The starting design, a 68-residue minibinder, lay against a Rho termination factor-like N-terminal domain-containing protein from Bacillota.

Target: MMILMNKTARVIFAGEYRLVPEVPQEVEADKDAFLKLYPRIKSLIDKGDIHIISGEEAKKAAEALEDMTVEHLKEYAAQKGIEIPNGLKKADILDLIKAAEADE

Starting design: QDEEALAIFESEFFRSLARAYRDEYRRASGSELERLYYRMYLELYREFGPDVVIDEEDFVRFVRRLFA

Modelled complex:
């Protein structure tokens, strides 16, 4: 298990993943094997556009949910498989995400 | 990077893919449209493999060019 974080201001499609800025993406792969298979992703990591982060860093990023925009919250929810109805205010979106993650 | 992206996005596979998604693309908005772009990307990834890495904005430009 490896965790990637897009450190750019742009959404990046890489491998089978949609990497939203500042949102941790879990990758079910060994680090060395993954980087050998995806040299273009390795290049982005070497340049600092994508970071490999720890589980602790990923949890800290998730704890900053209240600082995210509505747009980023919806993208975060999509990556976690949480459906957000259209028309919800930020507070409602946050409540939905927090409730879904509390069932872990 | 751009040269390899141009080859993929000038391919018959990409043109056929875009045609298959045209009706859904015209109806989609907001998060539906974002999910649509990602699904189209995933089909390209399945066809062309691990060499396909692209910013979403660049991908959107290629798709819009075909639908123009």
């Amino acid at each position: 298990m490896m965790i990637l974080m897009n450190k750019t201001a742009r959404v990046i499609f890489a491998g089978e993943y949609r990497l939203v800025p500042e949102v941790p993406q879990e990758v079910e792969a060994d680090k060395d094997a993954f980087l050998k298979l995806y040299p273009r992703i390795k290049s982005l990591i070497d340049k600092g556009d994508i970071h490999i982060i720890s589980g602790e860093e990923a949890k800290k990023a998730a704890e900053a949910l209240e600082d995210m925009t509505v747009e980023h919250l919806k993208e975060y929810a999509a990556q976690k498989g949480i459906e957000i109805p259209n028309g919800l205010k930020k507070a409602d979106i946050l409540d939905l995400i927090k409730a879904a993650e509390a069932d872990e | 990077q751009d040269e390899e992206a141009l080859a993929i996005f000038e391919s018959e596979f990409f043109r056929s893919l875009a045609r298959a998604y045209r009706d859904e693309y015209r109806r989609a908005s907001g998060s539906e449209l974002e999910r649509l772009y990602y699904r189209m990307y995933l089909e390209l990834y399945r066809e062309f493999g691990p060499d396909v890495v692209i910013d979403e904005e660049d991908f959107v430009r290629f798709v819009r060019r075909l639908f123009a």

The binder's third helix covered target F13 and the G15–E16 loop. The binder's following loop and the start of its fourth helix ran alongside target V11 and F13, forming backbone hydrogen bonds, while acidic side chains paired with target R10, R18 and R40.

All structures and binding changes described here were computed from modelled interfaces rather than measured. Each mutant was made from, and compared with, the baseline, the best design up to that point. Residues belong to the binder unless labelled as the target's.

## Mutant 1: E4M/L42M/Y45F

E4 formed a salt bridge with target R40, L42 rested on target E16, and Y45 hydrogen-bonded to target Y38. Predicted binding was weaker. M42 and F45 preserved the packing, but the salt bridge and hydrogen bond disappeared, and either loss may have mattered.

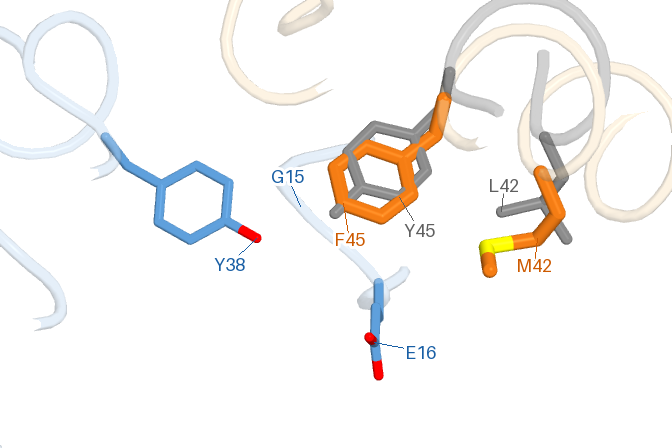
Y45F and L42M beside target G15, E16 and Y38, with old side chains gray, new ones orange and target residues blue. Here and below, any dashes link polar atoms that lie close in one sampled model; some don't hold up in repeat predictions, and the text doesn't count them.

## Mutant 2: Y38Q/Y45N/D55Q

Y38 lay against target F13, Y17 and R18, Y45 against target G15, E16 and Y38, and D55 paired with target R10. The mutant came out far behind in the prediction, with no reliable placement. Replacing two rings with smaller amides probably removed too much contact surface.

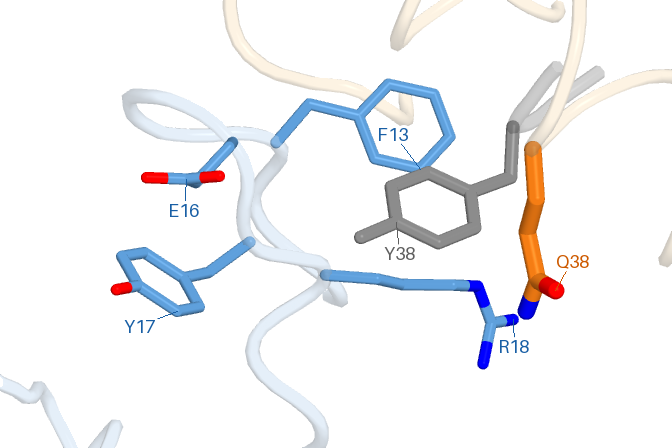
Y38Q, overlaid on the baseline pose, near target F13, E16, Y17 and R18.

## Mutant 3: E34R/Y41F/P50E

E34 had no persistent contact, Y41 hydrogen-bonded to the backbone of target G15, and P50 touched target L37 and Y38. These edits were expected to reduce affinity greatly, and the binding position became uncertain. Losing the tyrosine hydroxyl or the loop's rigid proline could have contributed.

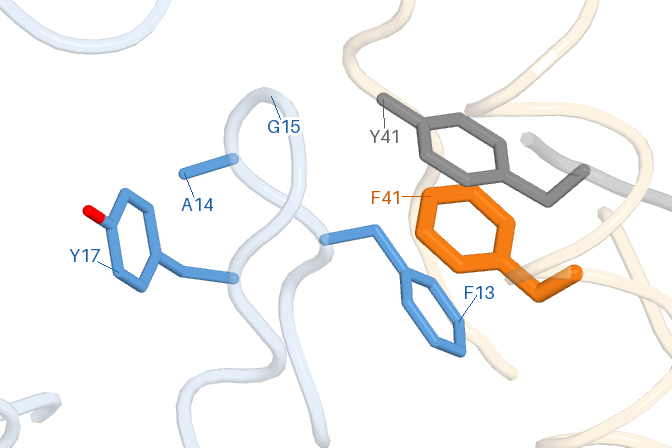
Y41F among target F13, A14, G15 and Y17.

## Mutant 4: S31E/Y37P/E56T

S31 made no lasting contact and Y37 grazed target F13, whereas E56 engaged target V11, F13 and R18. Predicted binding was much weaker, without a dependable pose. Proline may have disrupted the third helix, and threonine was probably too short to reach target R18.

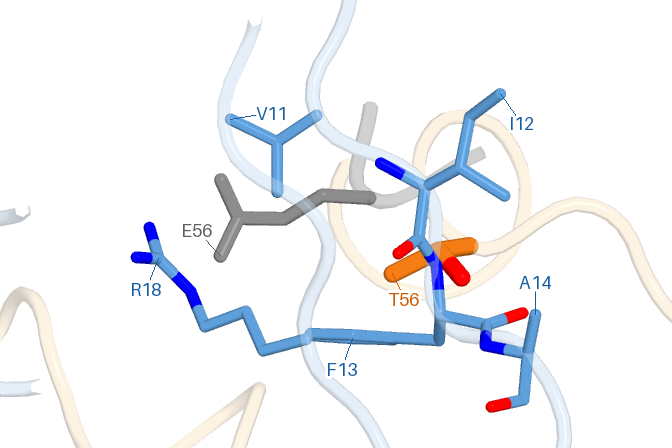
E56T, superimposed on the baseline pose, near target V11, F13 and R18.

## Mutant 5: Y41R/D51M/F59Y

Y41 and F59 both leaned on target F13, and the backbone of D51 hydrogen-bonded to target R40. The prediction put this mutant far behind and left its docking unresolved. Added charge and polarity around target F13 plausibly suited that hydrophobic ring poorly.

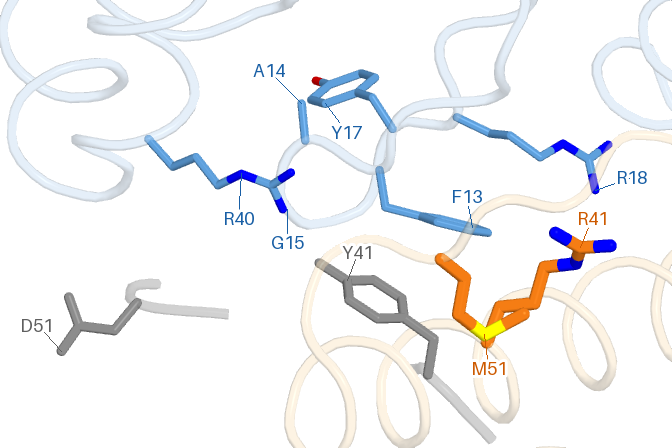
Y41R and D51M with target F13, G15 and R40.

## Mutant 6: Y38F/Y45R/V53I

Y38 hydrogen-bonded to the backbone of target E16, Y45 to target Y38, and V53 contacted target A14 and R40. Together the edits were expected to enhance affinity, and the mutant became the baseline.

F38 gave up its hydrogen bond but kept the aromatic packing. R45 bonded to both target Y38 and the backbone of target G15, while I53, one carbon larger than valine, additionally reached target I41 and L44. Fuller hydrophobic packing and the new backbone bond probably helped, although no edit was tested alone.

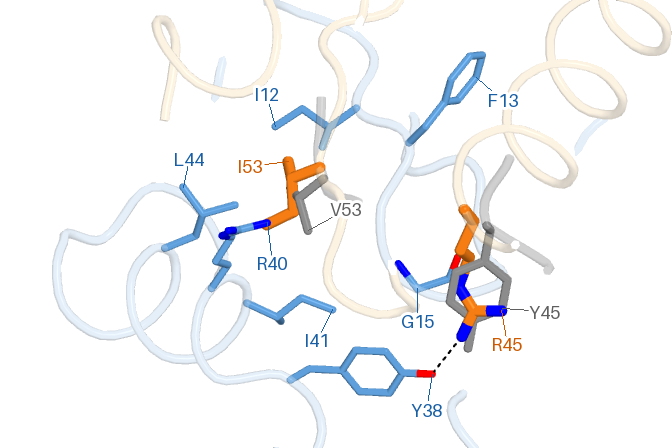
V53I and Y45R with target G15, Y38, R40, I41 and L44.

## Mutant 7: E4Y/E34D/E56Q

In the new baseline, E4 formed a salt bridge with target R40, and E34 and E56 did so with target R18. Predicted binding was essentially unchanged, so the baseline stayed. Y4 lay against target R40, D34 kept its salt bridge, and Q56 hydrogen-bonded to target R18. The charges at positions 4 and 56 therefore seemed dispensable.

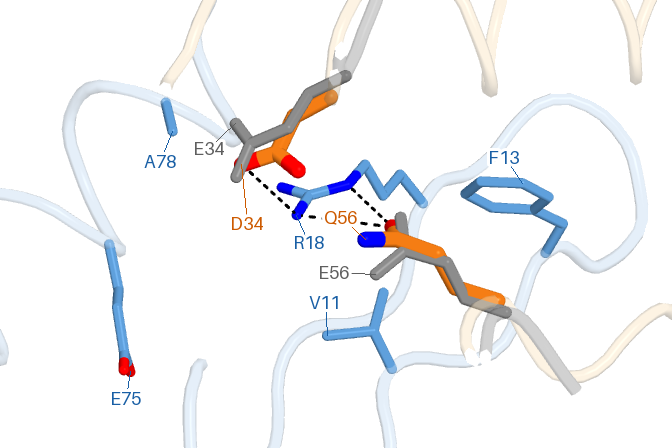
E56Q and E34D near target V11, F13, R18 and E75.

## Mutant 8: Y41F/D51N/D55E

Y41 touched target F13, A14 and G15, D51 lay along target Y38, P39 and R40, and D55 paired with target R10. This mutant came out behind in the prediction. E55 retained the salt bridge, but F41 touched only target F13, and both N51 and R45 lost interactions with target Y38. The thinner hydrogen-bond network was a likely cause.

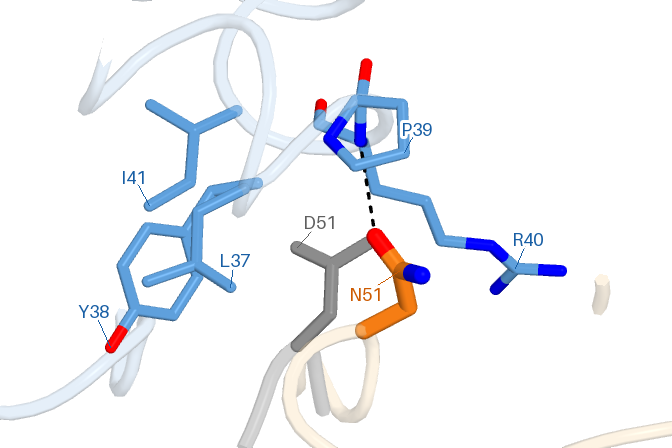
D51N alongside target Y38, P39 and R40.

## Mutant 9: Q1T/I53Q/E56L

Q1 brushed target L44 and K47, I53 nestled against target I41 and L44, and E56 paired with target R18. A large reduction in affinity was predicted, and no convincing complex emerged. The edits put a polar group at a hydrophobic patch and a hydrocarbon beside an arginine, both plausible mismatches.

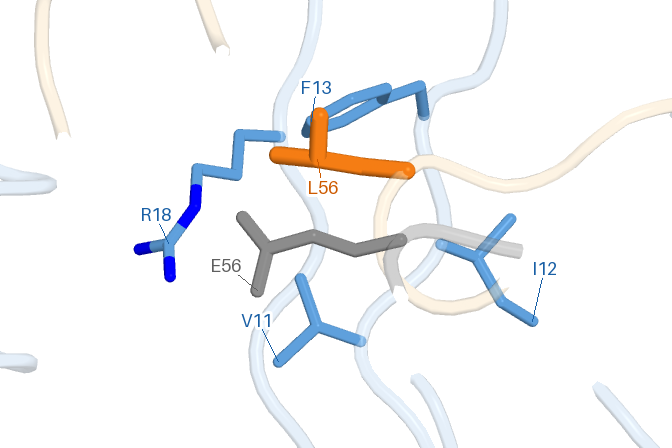
E56L, placed on the baseline pose, near target V11, F13 and R18.

## Mutant 10: E4P/E56L/E57S

The three glutamates formed salt bridges with target R40, R18 and R10, respectively. Predicted binding was far weaker, and the arrangement was uncertain. Removing all three pairings at once may have cost too much, and proline could have disturbed the first helix.

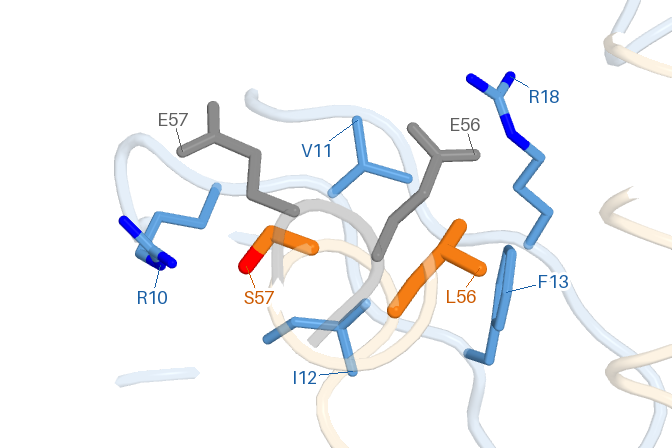
E56L and E57S, laid over the baseline pose, near target R10, F13 and R18.

## Mutant 11: F38P/R45K/E56Q

F38 covered target F13, Y17 and R18, R45 bonded to target G15 and Y38, and E56 paired with target R18. The mutant fell far behind in the prediction and could not be placed reliably. Since E56Q had been tolerated in mutant 7, suspicion fell on the other edits, especially the helix-breaking proline.

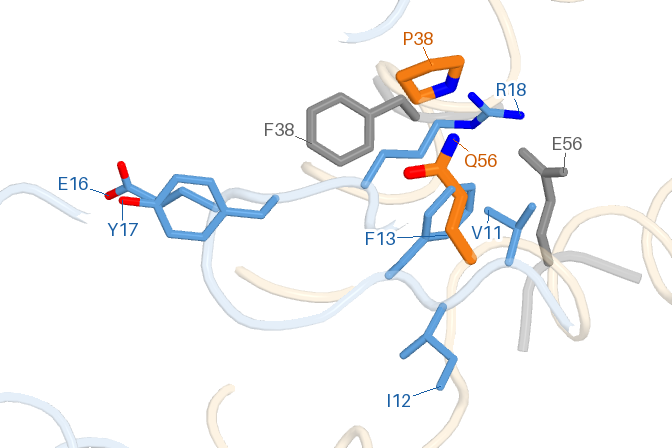
F38P and E56Q, shown on the baseline pose, near target F13, Y17 and R18.

## Mutant 12: F38Y/R45K/D55E

F38 sat against target F13, Y17 and R18, R45 bridged target G15 and Y38, and D55 met target R10. Although conservative, the edits were expected to reduce affinity sharply, and no trustworthy pose resulted. Lysine may have failed to replace arginine's hydrogen bonds, but the contacts did not explain so large a drop.

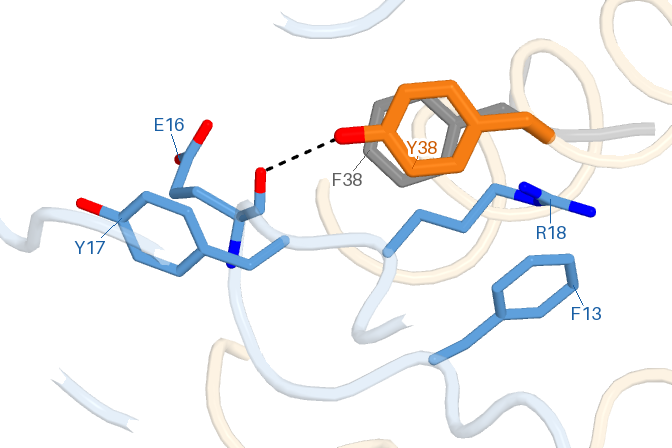
F38Y beside target F13, E16, Y17 and R18.

## Mutant 13: Y37W/D58P/F59G

Y37 skimmed target F13, F59 pressed against it, and D58 paired with target R10. Predicted binding weakened greatly, with the docking left in doubt. Adjacent proline and glycine residues probably destabilized the fourth helix while removing a charge and a ring.

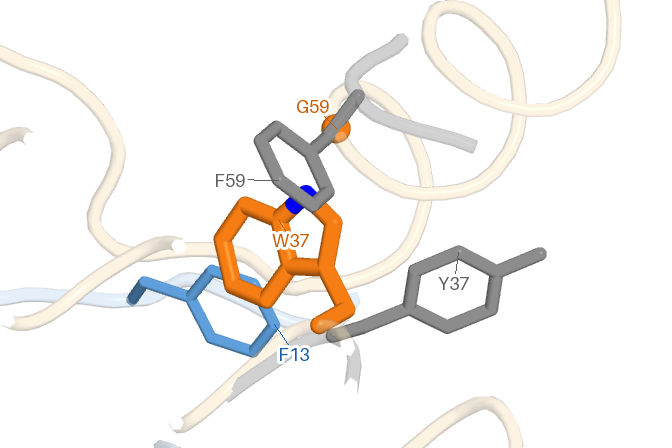
Y37W and F59G, overlaid on the baseline pose, around target F13.

## Mutant 14: E4D/Y37D/D51N

E4 and D51 both engaged target R40, while Y37 only grazed target F13. The mutant ended far behind in the prediction, lacking a credible pose. D51N had also featured in the predicted decline of mutant 8, but the edit responsible here could not be identified.

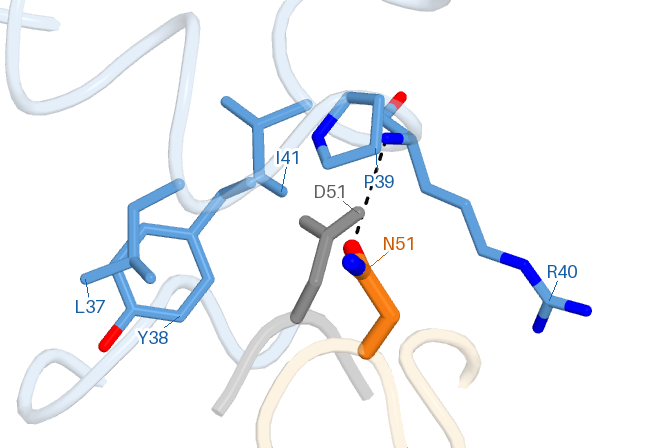
D51N next to target Y38, P39 and R40.

## Mutant 15: E4D/R45K/P50A

E4 paired with target R40, R45 bonded to target G15 and Y38, and P50 lightly touched those same two residues. Predicted binding was weaker. The shorter D4 lost contact, I53 drew away from target A14 and R40, and K45 traded both hydrogen bonds for a salt bridge with target E16. Positive charge alone thus seemed insufficient at position 45.

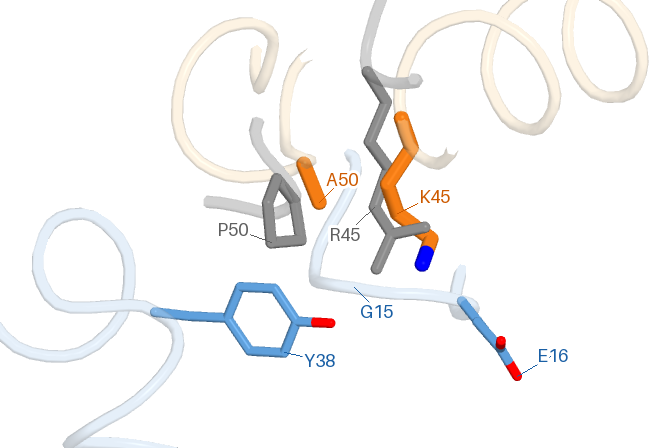
R45K and P50A with target G15, E16 and Y38.

## Mutant 16: I53L/I54V/E56D

I53 contacted target A14, R40, I41 and L44, while I54 and E56 made the backbone bonds to target F13 and V11. These modest substitutions were expected to reduce affinity severely, and the pose became unreliable. This stretch may depend on exact side-chain shape and reach.

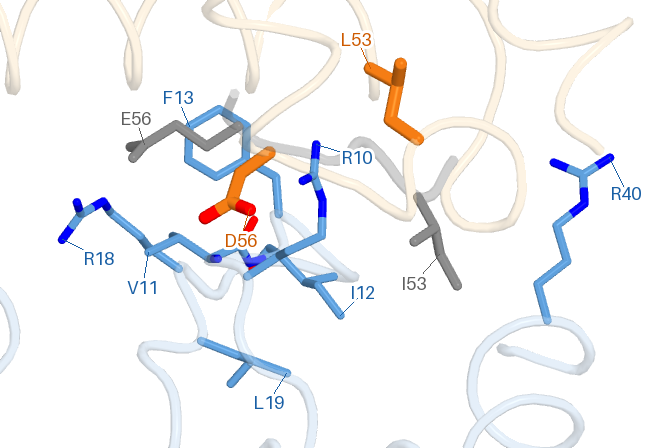
E56D and I53L, superimposed on the baseline pose, near target V11, F13, R18 and R40.

## Mutant 17: E4M/Y37Q/D55E

E4 and D55 formed salt bridges with target R40 and R10, and Y37 lay at the fringe of target F13. The mutant came out ahead in the prediction and became the baseline. M4 rested on target R40, Q37 remained peripheral, E55 kept the salt bridge, and E34 gained packing against target R18. These small shifts did not clearly explain the gain, and both E4M and D55E had appeared in mutants predicted to bind more weakly.

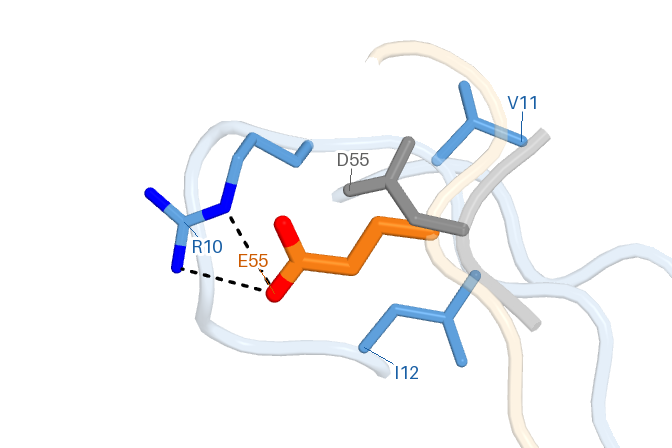
D55E beside target R10, V11 and I12.

## Mutant 18: F9L/E34D/E56Q

F9 had no persistent target contact. E34 and E56 paired with target R18, with E34 also close to the like-charged target E75. Predicted binding was stronger, and these edits were kept.

D34 held its salt bridge without approaching target E75, possibly easing repulsion, and Q56 hydrogen-bonded to target R18. However, the same two edits had brought no predicted gain in mutant 7. The difference may have come from L9, which also made no steady contact, or from the altered background.

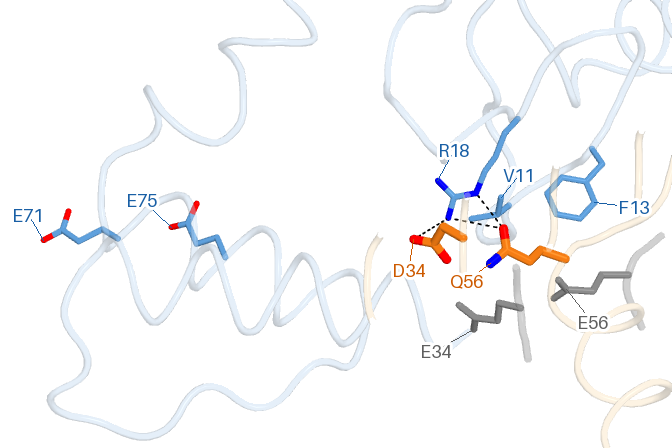
E56Q and E34D with target V11, F13, R18 and E75.

## What the predictions favored

Mutant 18 was the best design overall, carrying E4M/F9L/E34D/Y37Q/Y38F/Y45R/V53I/D55E/E56Q. Its interface was modelled with confidence, and its predicted binding was far stronger than that of the starting design.

Final design: QDEMALAILESEFFRSLARAYRDEYRRASGSELDRLQFRMYLELRREFGPDVIIEQEDFVRFVRRLFA

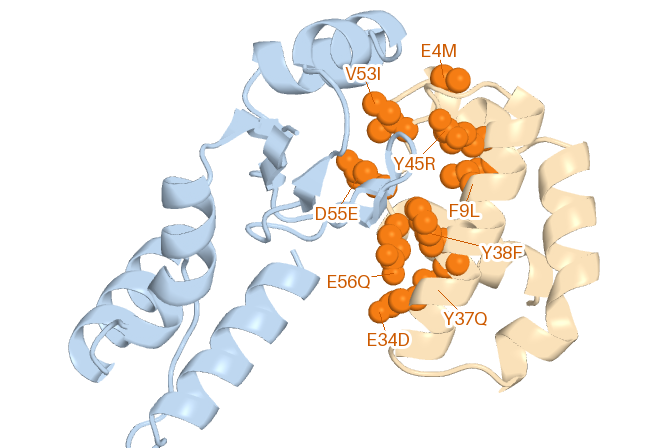
The whole final complex, with the target pale blue, the binder pale orange and side chains that differ from the start as orange spheres.

Because edits always came in groups, the preferences at single positions remain inferences. The predictions favored aromatic residues at binder positions 38, 41 and 59 around target F13, with tyrosine at 41 to bond to the backbone of target G15. They favored arginine at 45, bridging target G15 and Y38, aspartate at 51 beside target P39 and R40, and isoleucine at 53 against target I41 and L44.

Positions 54 and 56 supplied the backbone bonds, with glutamine or glutamate at 56 reaching target R18. Acidic residues suited position 34, facing target R18, and positions 55 and 57, facing target R10, whereas position 4 needed no charge. The predictions argued against proline in the helices, loss of the rings around target F13, phenylalanine at 41, lysine at 45, asparagine at 51, a polar residue at 53, and short or purely hydrophobic side chains at 56.